# Editing a nanobody against an Aha1-like domain

The site posed a mixed chemical problem: aliphatic and aromatic side chains lay among charged ones, so a binder had to cover greasy surface without stranding a charge away from water. The target was the Activator of Hsp90 ATPase homologue 1/2-like C-terminal domain-containing protein from Bacillaceae, and the binder was a 115-residue nanobody.

Target sequence: MMEKQGSLPEIRKTIIVDAPIEKVWEAVSTSDGIAGWWMPSTFEPILGKEFILHAGPYGDSPCKVTELIPYDRVGFDWGKDWHMSFELQQLAGDRTEFALVIPAGIMRE

Starting nanobody: QVQLQESGGGLVQAGGSLRLSCAVSGIIFGFAFMYWYRQAPGKQRELVAIIAPGGLTGYADSAKGRFTISRDNTKNTVYLQMDNLKPEDTAVYYCNALAGFRDYWGQGTQVTVSS

Structure prediction before any mutation:
Amino acid sequence: MMEKQGSLPEIRKTIIVDAPIEKVWEAVSTSDGIAGWWMPSTFEPILGKEFILHAGPYGDSPCKVTELIPYDRVGFDWGKDWHMSFELQQLAGDRTEFALVIPAGIMRE
Amino acid sequence: QVQLQESGGGLVQAGGSLRLSCAVSGIIFGFAFMYWYRQAPGKQRELVAIIAPGGLTGYADSAKGRFTISRDNTKNTVYLQMDNLKPEDTAVYYCNALAGFRDYWGQGTQVTVSS
């Protein structure tokens, strides 16, 4: 568009998972699921719920669920300035597209 | 400062094997998602493999069954074992880390597979 100076670009990391969307959704929307591939947390799949992400040597990070659309996406604020979401897309067969997304311009203010 | 340093590339005959390494400093390695990407001349950079902080792995279809990603959190190093190499695997291979909401890239290591 007209102005891009000083903004951070979107970070989007996409993979195709050989599992049905229901299984991938469980992995990204429950505390046990997230702990299995990422890190331990007190995550609960409740819009607006505050939770703690146990980030190891960085200590505990306060988070808040800000997006929750079953089988589509879950997103959260991480601390004051950061946001992350997990986006899912059903593919043919028993496959799911998974994207980890950090939106563009997260540090504009 | 964050550094990602790839090594292990080179020239190999088709059917051969290589093991790439990426040594990482300046981030808390156990917190990072680690990736291998590759880029052949005139082509877009493509994902080859991912290993999550907890150790779960994923592969592009072109790599499945031939490549293995692994990590050693005591050495802050990620590896790509490449077996049964084909000329189509010729590319610059890049180590990539996602940590602290920042995307970090190495300089790349050339892999050339001759027939």

Every complex was modelled, and every binding outcome was predicted from those models rather than measured. Numbering ran sequentially along each chain, not by an antibody scheme. Each mutant was made from, and compared with, the parent sequence, meaning the best design up to that point. All edits were to the binder.

## 1. I50N

The edit was I50N, in CDR2, and the predicted hold on the target was looser. The isoleucine had rested against target I15, whereas the mutant could not be placed reliably. Asparagine probably made a poor partner for that hydrocarbon side chain.

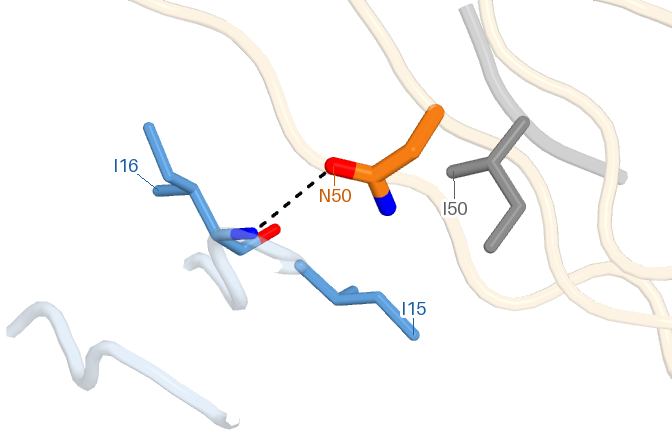
I50N beside target I15 and I16, with the old side chain in gray, the new one in orange and target residues in blue. Throughout, dashed lines are the polar contacts of just the one model drawn; the text counts only contacts that most of the models share.

## 2. D103Y

Under D103Y, in CDR3, the modelled interface became far weaker. The aspartate had lain against target I11 and formed a salt bridge with target K13. No dependable pose emerged with tyrosine, which suggested that a neutral ring could not replace the charge pair, although its bulk might also have interfered.

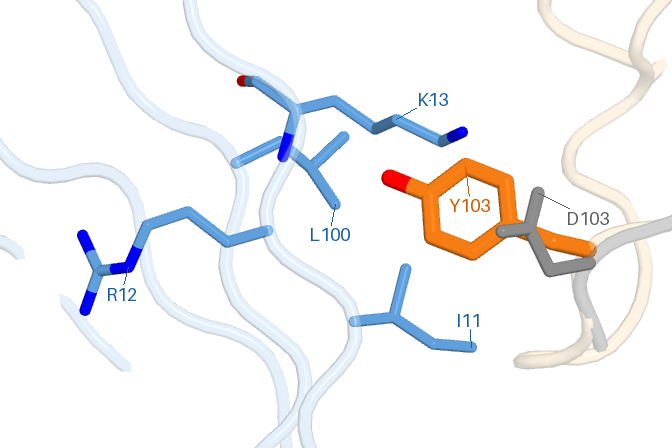
D103Y laid onto the parent's pose, with target I11, R12, K13 and L100.

## 3. I28D

Basically, I28D in CDR1 left predicted binding where it was. Isoleucine had touched target loop residues P57 and Y58, while aspartate kept only Y58. A backbone hydrogen bond between binder G54 and target W37 also disappeared. These losses seemed to cost little, but the edit was not kept.

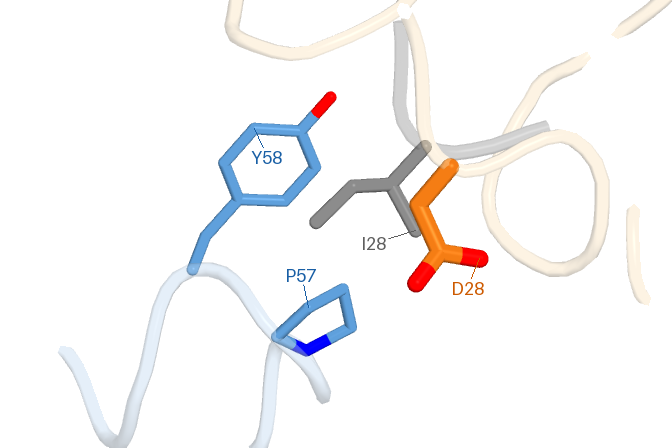
I28D beside target P57 and Y58.

## 4. L98I

The edit L98I, in CDR3, left the computed hold far looser. Leucine had nestled among target strand residues I11, L100 and I102, and its isomer gave no trustworthy complex. Since size and hydrophobicity hardly changed, the likely cause was shape: isoleucine branches closer to the backbone.

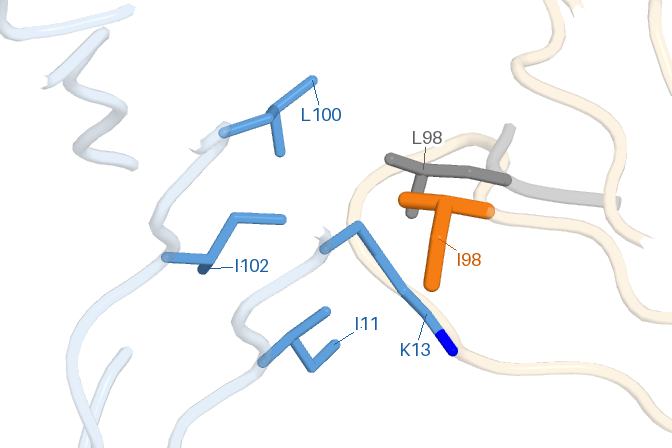
L98I with target I11, K13, L100 and I102.

## 5. I28Y and R102N

Under I28Y in CDR1 and R102N in CDR3, the predicted interface became weaker. Binder I28 had leaned on target P57 and Y58, while binder R102 had only grazed target L8, I11, W82 and M107. The mutant's placement was uncertain, and the loss could not be assigned to either edit.

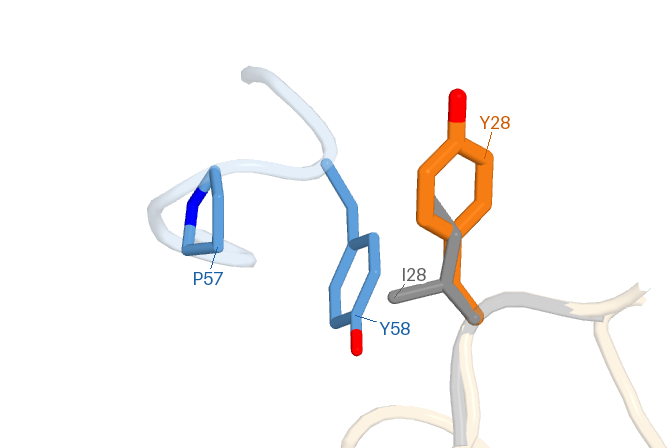
I28Y beside target P57 and Y58.

## 6. F31Y and I50V

Together, F31Y in CDR1 and I50V in CDR2 pushed predicted binding upward. Phenylalanine had met target A55, whereas tyrosine extended along target A55, G56, P57 and Y58. Valine preserved the nonpolar contact with target I15. Wider coverage of the loop was a plausible explanation, but neither edit was tested alone. Both entered the parent sequence.

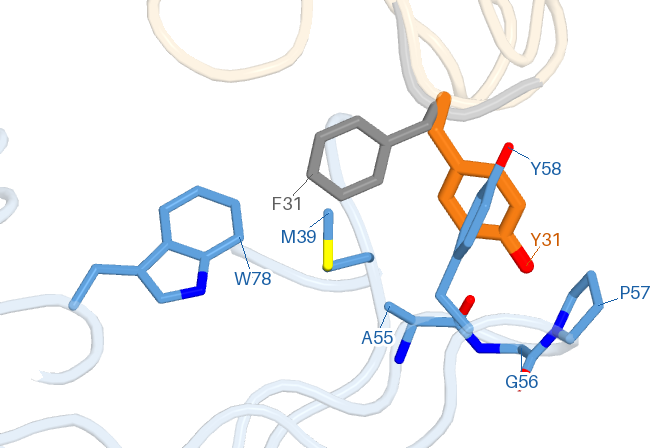
F31Y with target M39, A55, G56, P57, Y58 and W78.

## 7. G58I

The edit was G58I, in CDR2, and the modelled hold was tighter. Glycine had scarcely reached target I15, while isoleucine settled against it. Binder V50 lost its own contact with that residue, and binder L98 lost target I102, but the new hydrophobic packing apparently outweighed both. G58I was carried forward.

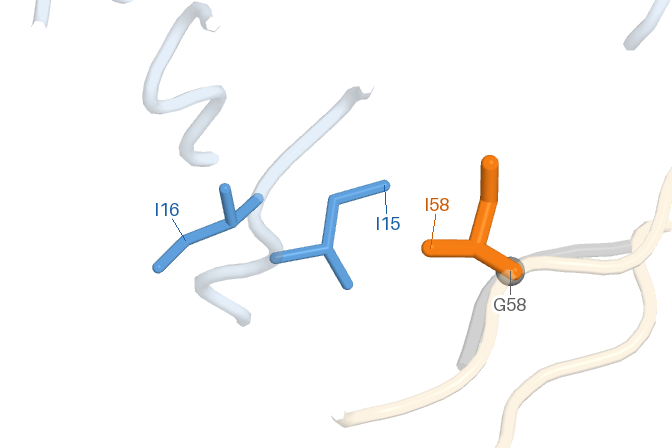
G58I beside target I15 and I16.

## 8. G54K

Under G54K, in CDR2, the computed interface became stronger. In the parent sequence, glycine had only brushed target W37; lysine lay along target helix residues G36, W37 and W38. Binder A52 also gained target W37, and binder I58 gained target V17. No salt bridge appeared, so the benefit probably came from lysine's long hydrocarbon stem and the closer fit around it. G54K joined the parent sequence.

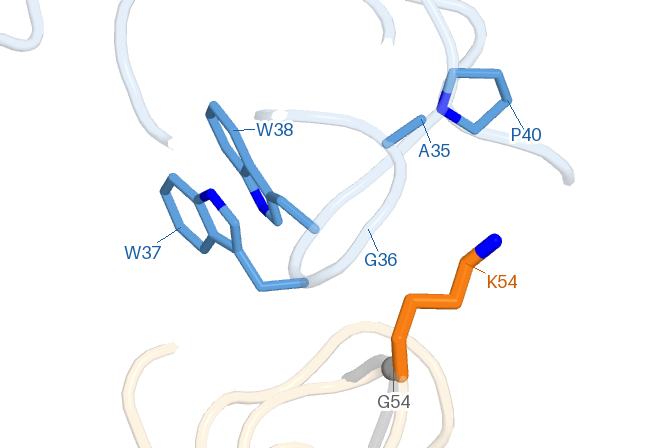
G54K with target A35, G36, W37, W38 and P40.

## 9. I28L

Basically, I28L moved predicted binding neither up nor down. Leucine met target P57 and Y58 just as isoleucine had. Taken with the aspartate result, this suggested a fairly tolerant position. The parent sequence kept I28.

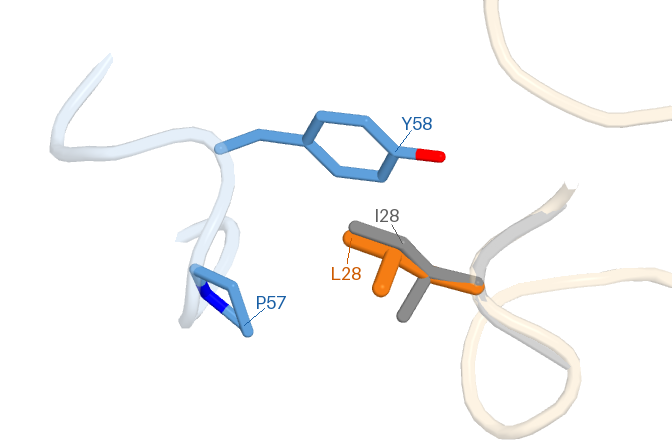
I28L beside target P57 and Y58.

## 10. R102F

The edit was R102F, and the expected hold was neither tighter nor looser. Arginine had made glancing contact with target I11, while phenylalanine rested on target W82. The new aromatic contact brought no clear benefit, for reasons the contacts did not reveal, and the edit was dropped.

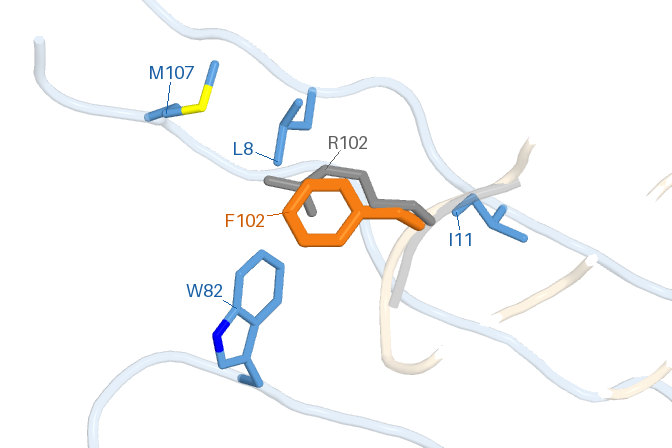
R102F with target L8, I11, W82 and M107.

## 11. L56Y

Under L56Y, in CDR2, the predicted interface became weaker. Leucine had pressed against target W37, but tyrosine merely skimmed target V17, and binder A52 lost the tryptophan too. The larger, flatter side chain seemed unable to occupy leucine's place beside the helix.

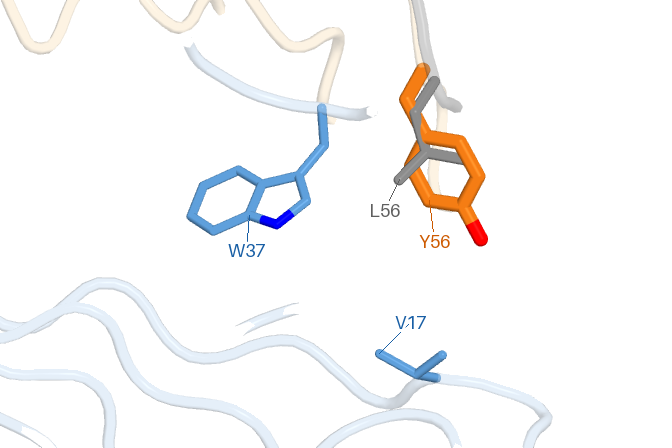
L56Y with target V17 and W37.

## 12. K54G and L98F

Combined, K54G and L98F pushed modelled binding sharply downward. Glycine gave up lysine's helix packing, and binder A52 and L56 both lost target W37. Phenylalanine kept target I11 and L100 and added M84 and I102, while binder F33 lost target L100. Binder I28 gained a backbone hydrogen bond to target Y58.

Undoing G54K presumably explained some of the decline. The separate effect of L98F remained unknown, but its extra contacts did not rescue the mutant.

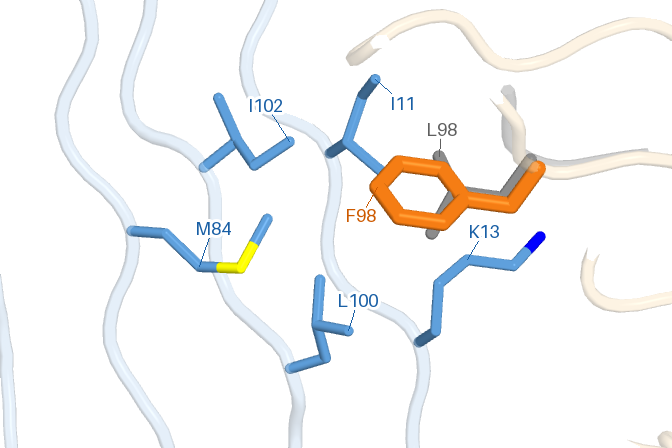
L98F with target I11, K13, M84, L100 and I102.

## 13. K54L

The edit was K54L, and the predicted hold loosened. Leucine retained target W37 and W38 but missed G36, and binder A52 came away from target W37. Hydrophobicity alone therefore seemed insufficient here; lysine's reach, flexibility or water-compatible tip might have mattered.

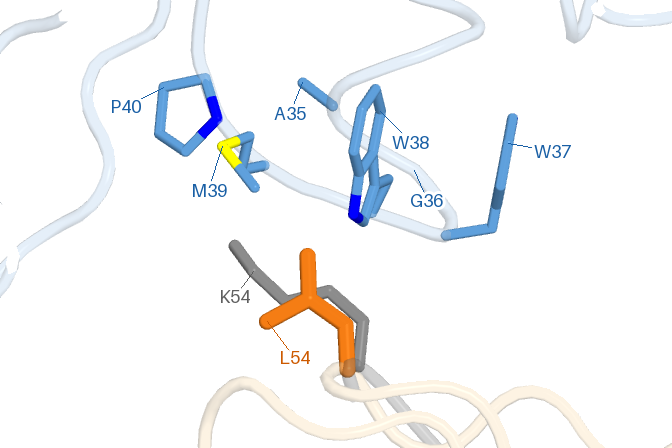
K54L with target A35, G36, W37, W38, M39 and P40.

## 14. D103M

Under D103M, the modelled interface became much weaker. The aspartate had contacted target I11 and paired with target K13, and without it the binder found no convincing placement. A flexible neutral side chain had now fared much as the rigid tyrosine did, pointing to the lost negative charge as the shared cause.

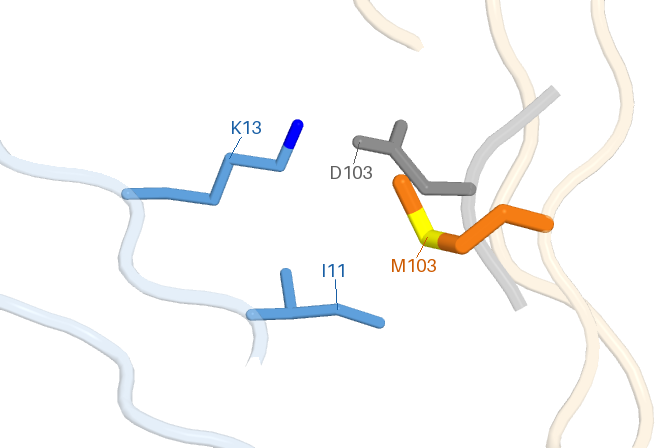
D103M beside target I11 and K13.

## 15. N96Y

Basically, N96Y in CDR3 drove predicted binding far downward. Asparagine's hydrogen bond to target K13 gave way to packing by the ring. Binder Y37 gained both packing and a hydrogen bond with that lysine, but binder D103 lost its salt bridge to it. The tyrosine apparently disrupted a polar arrangement that the new contacts could not replace.

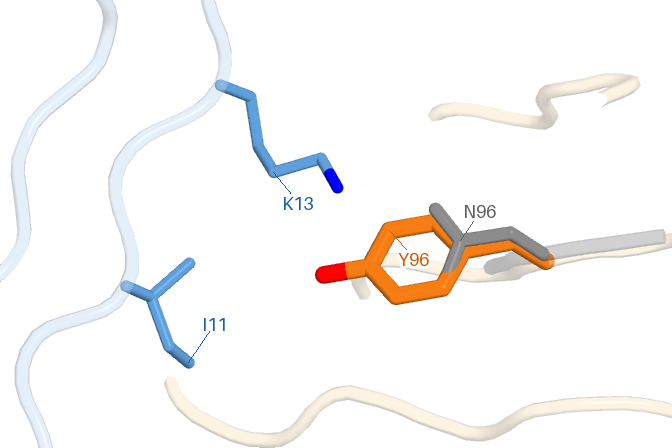
N96Y beside target I11 and K13.

## 16. K54Y

The edit was K54Y, and the computed hold was looser. Where lysine had covered target G36, W37 and W38, tyrosine shifted to W38 and M39. Binder A52 lost target W37, and binder I58 lost target V17. Like glycine and leucine, the ring seemed unable to support the neighbouring packing that accompanied lysine.

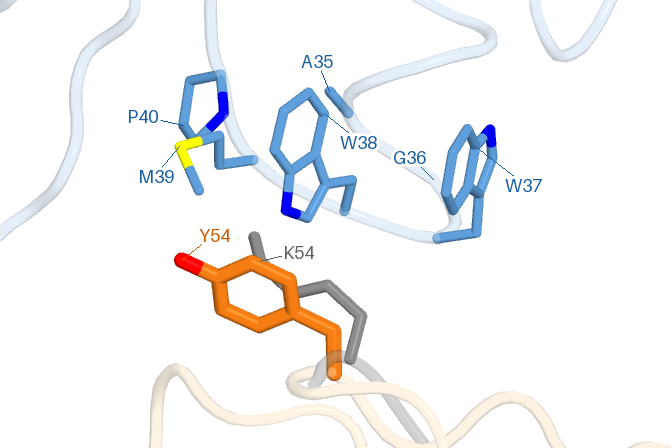
K54Y with target A35, G36, W37, W38, M39 and P40.

## 17. Y31R and I58P

Under Y31R and I58P, the predicted interface became far weaker. Binder Y31 had spanned target A55 through Y58, and binder I58 had covered target I15 and V17. The mutant yielded no reliable arrangement. Arginine removed an aromatic face and proline could have distorted the backbone, but their effects could not be separated.

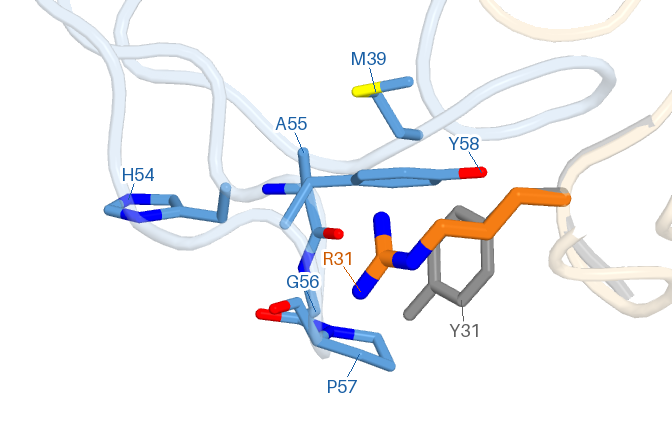
Y31R laid onto the parent's pose, with target M39, H54, A55, G56, P57 and Y58.

## 18. L56N

Basically, L56N sent expected binding steeply downward. Leucine's packing against target W37 dwindled to faint contact with target G36 and W37. Elsewhere, binder Y31, L47 and A52 lost target Y58, I15 and W37, respectively. Together with L56Y, this suggested that an aliphatic side chain here helped seat the wider interface.

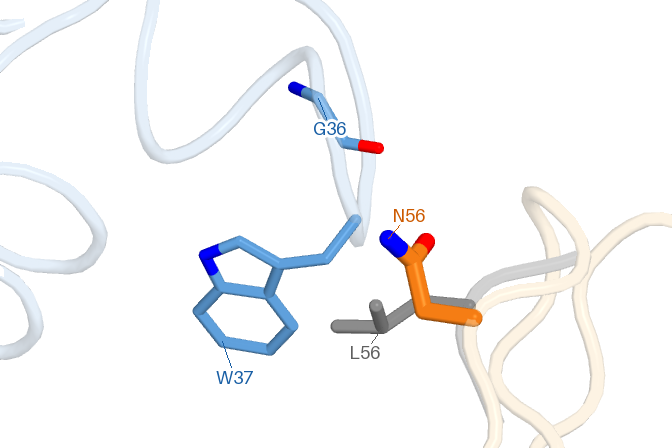
L56N beside target G36 and W37.

## The resulting design and what the target favored

The best design was mutant 8, which carried F31Y, I50V, G54K and G58I. It was predicted to bind far better than the starting nanobody, and its interface was modelled with confidence.

Final nanobody: QVQLQESGGGLVQAGGSLRLSCAVSGIIFGYAFMYWYRQAPGKQRELVAVIAPKGLTIYADSAKGRFTISRDNTKNTVYLQMDNLKPEDTAVYYCNALAGFRDYWGQGTQVTVSS

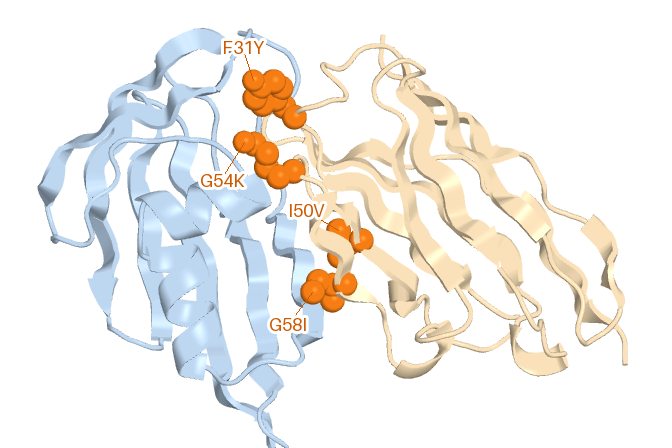
The whole final complex, with the target in pale blue, the binder in pale orange and the side chains that differ from the start as orange spheres.

The predictions favored polar partners for target K13: an acid at binder position 103 and a small hydrogen-bonding amide at 96. Beside them, they favored leucine at 98, against target I11 and L100. In CDR2, they preferred lysine at 54 along the target's G36 to W38 stretch, leucine at 56 against target W37, and isoleucine at 58 over target I15 and V17. Tyrosine at 31, along target A55 to Y58, and valine at 50 were favored as a pair.

Binder F33 and F101 covered target tryptophans and nearby aliphatic residues, while binder D61 and K64 formed salt bridges with target R95 and D18, but no edit tested their importance. Binder positions 28 and 102 tolerated the single edits tried without improving, although the combined I28Y and R102N mutant fared worse.

The predictions argued against removing the charge at binder position 103, crowding 96 with a ring, moving the branch point at 98, placing asparagine at 50 or 56, or putting tyrosine at 54 or 56. Overall, they favored side chains shaped to fit each hydrophobic patch, with the polar contacts around target K13 left intact.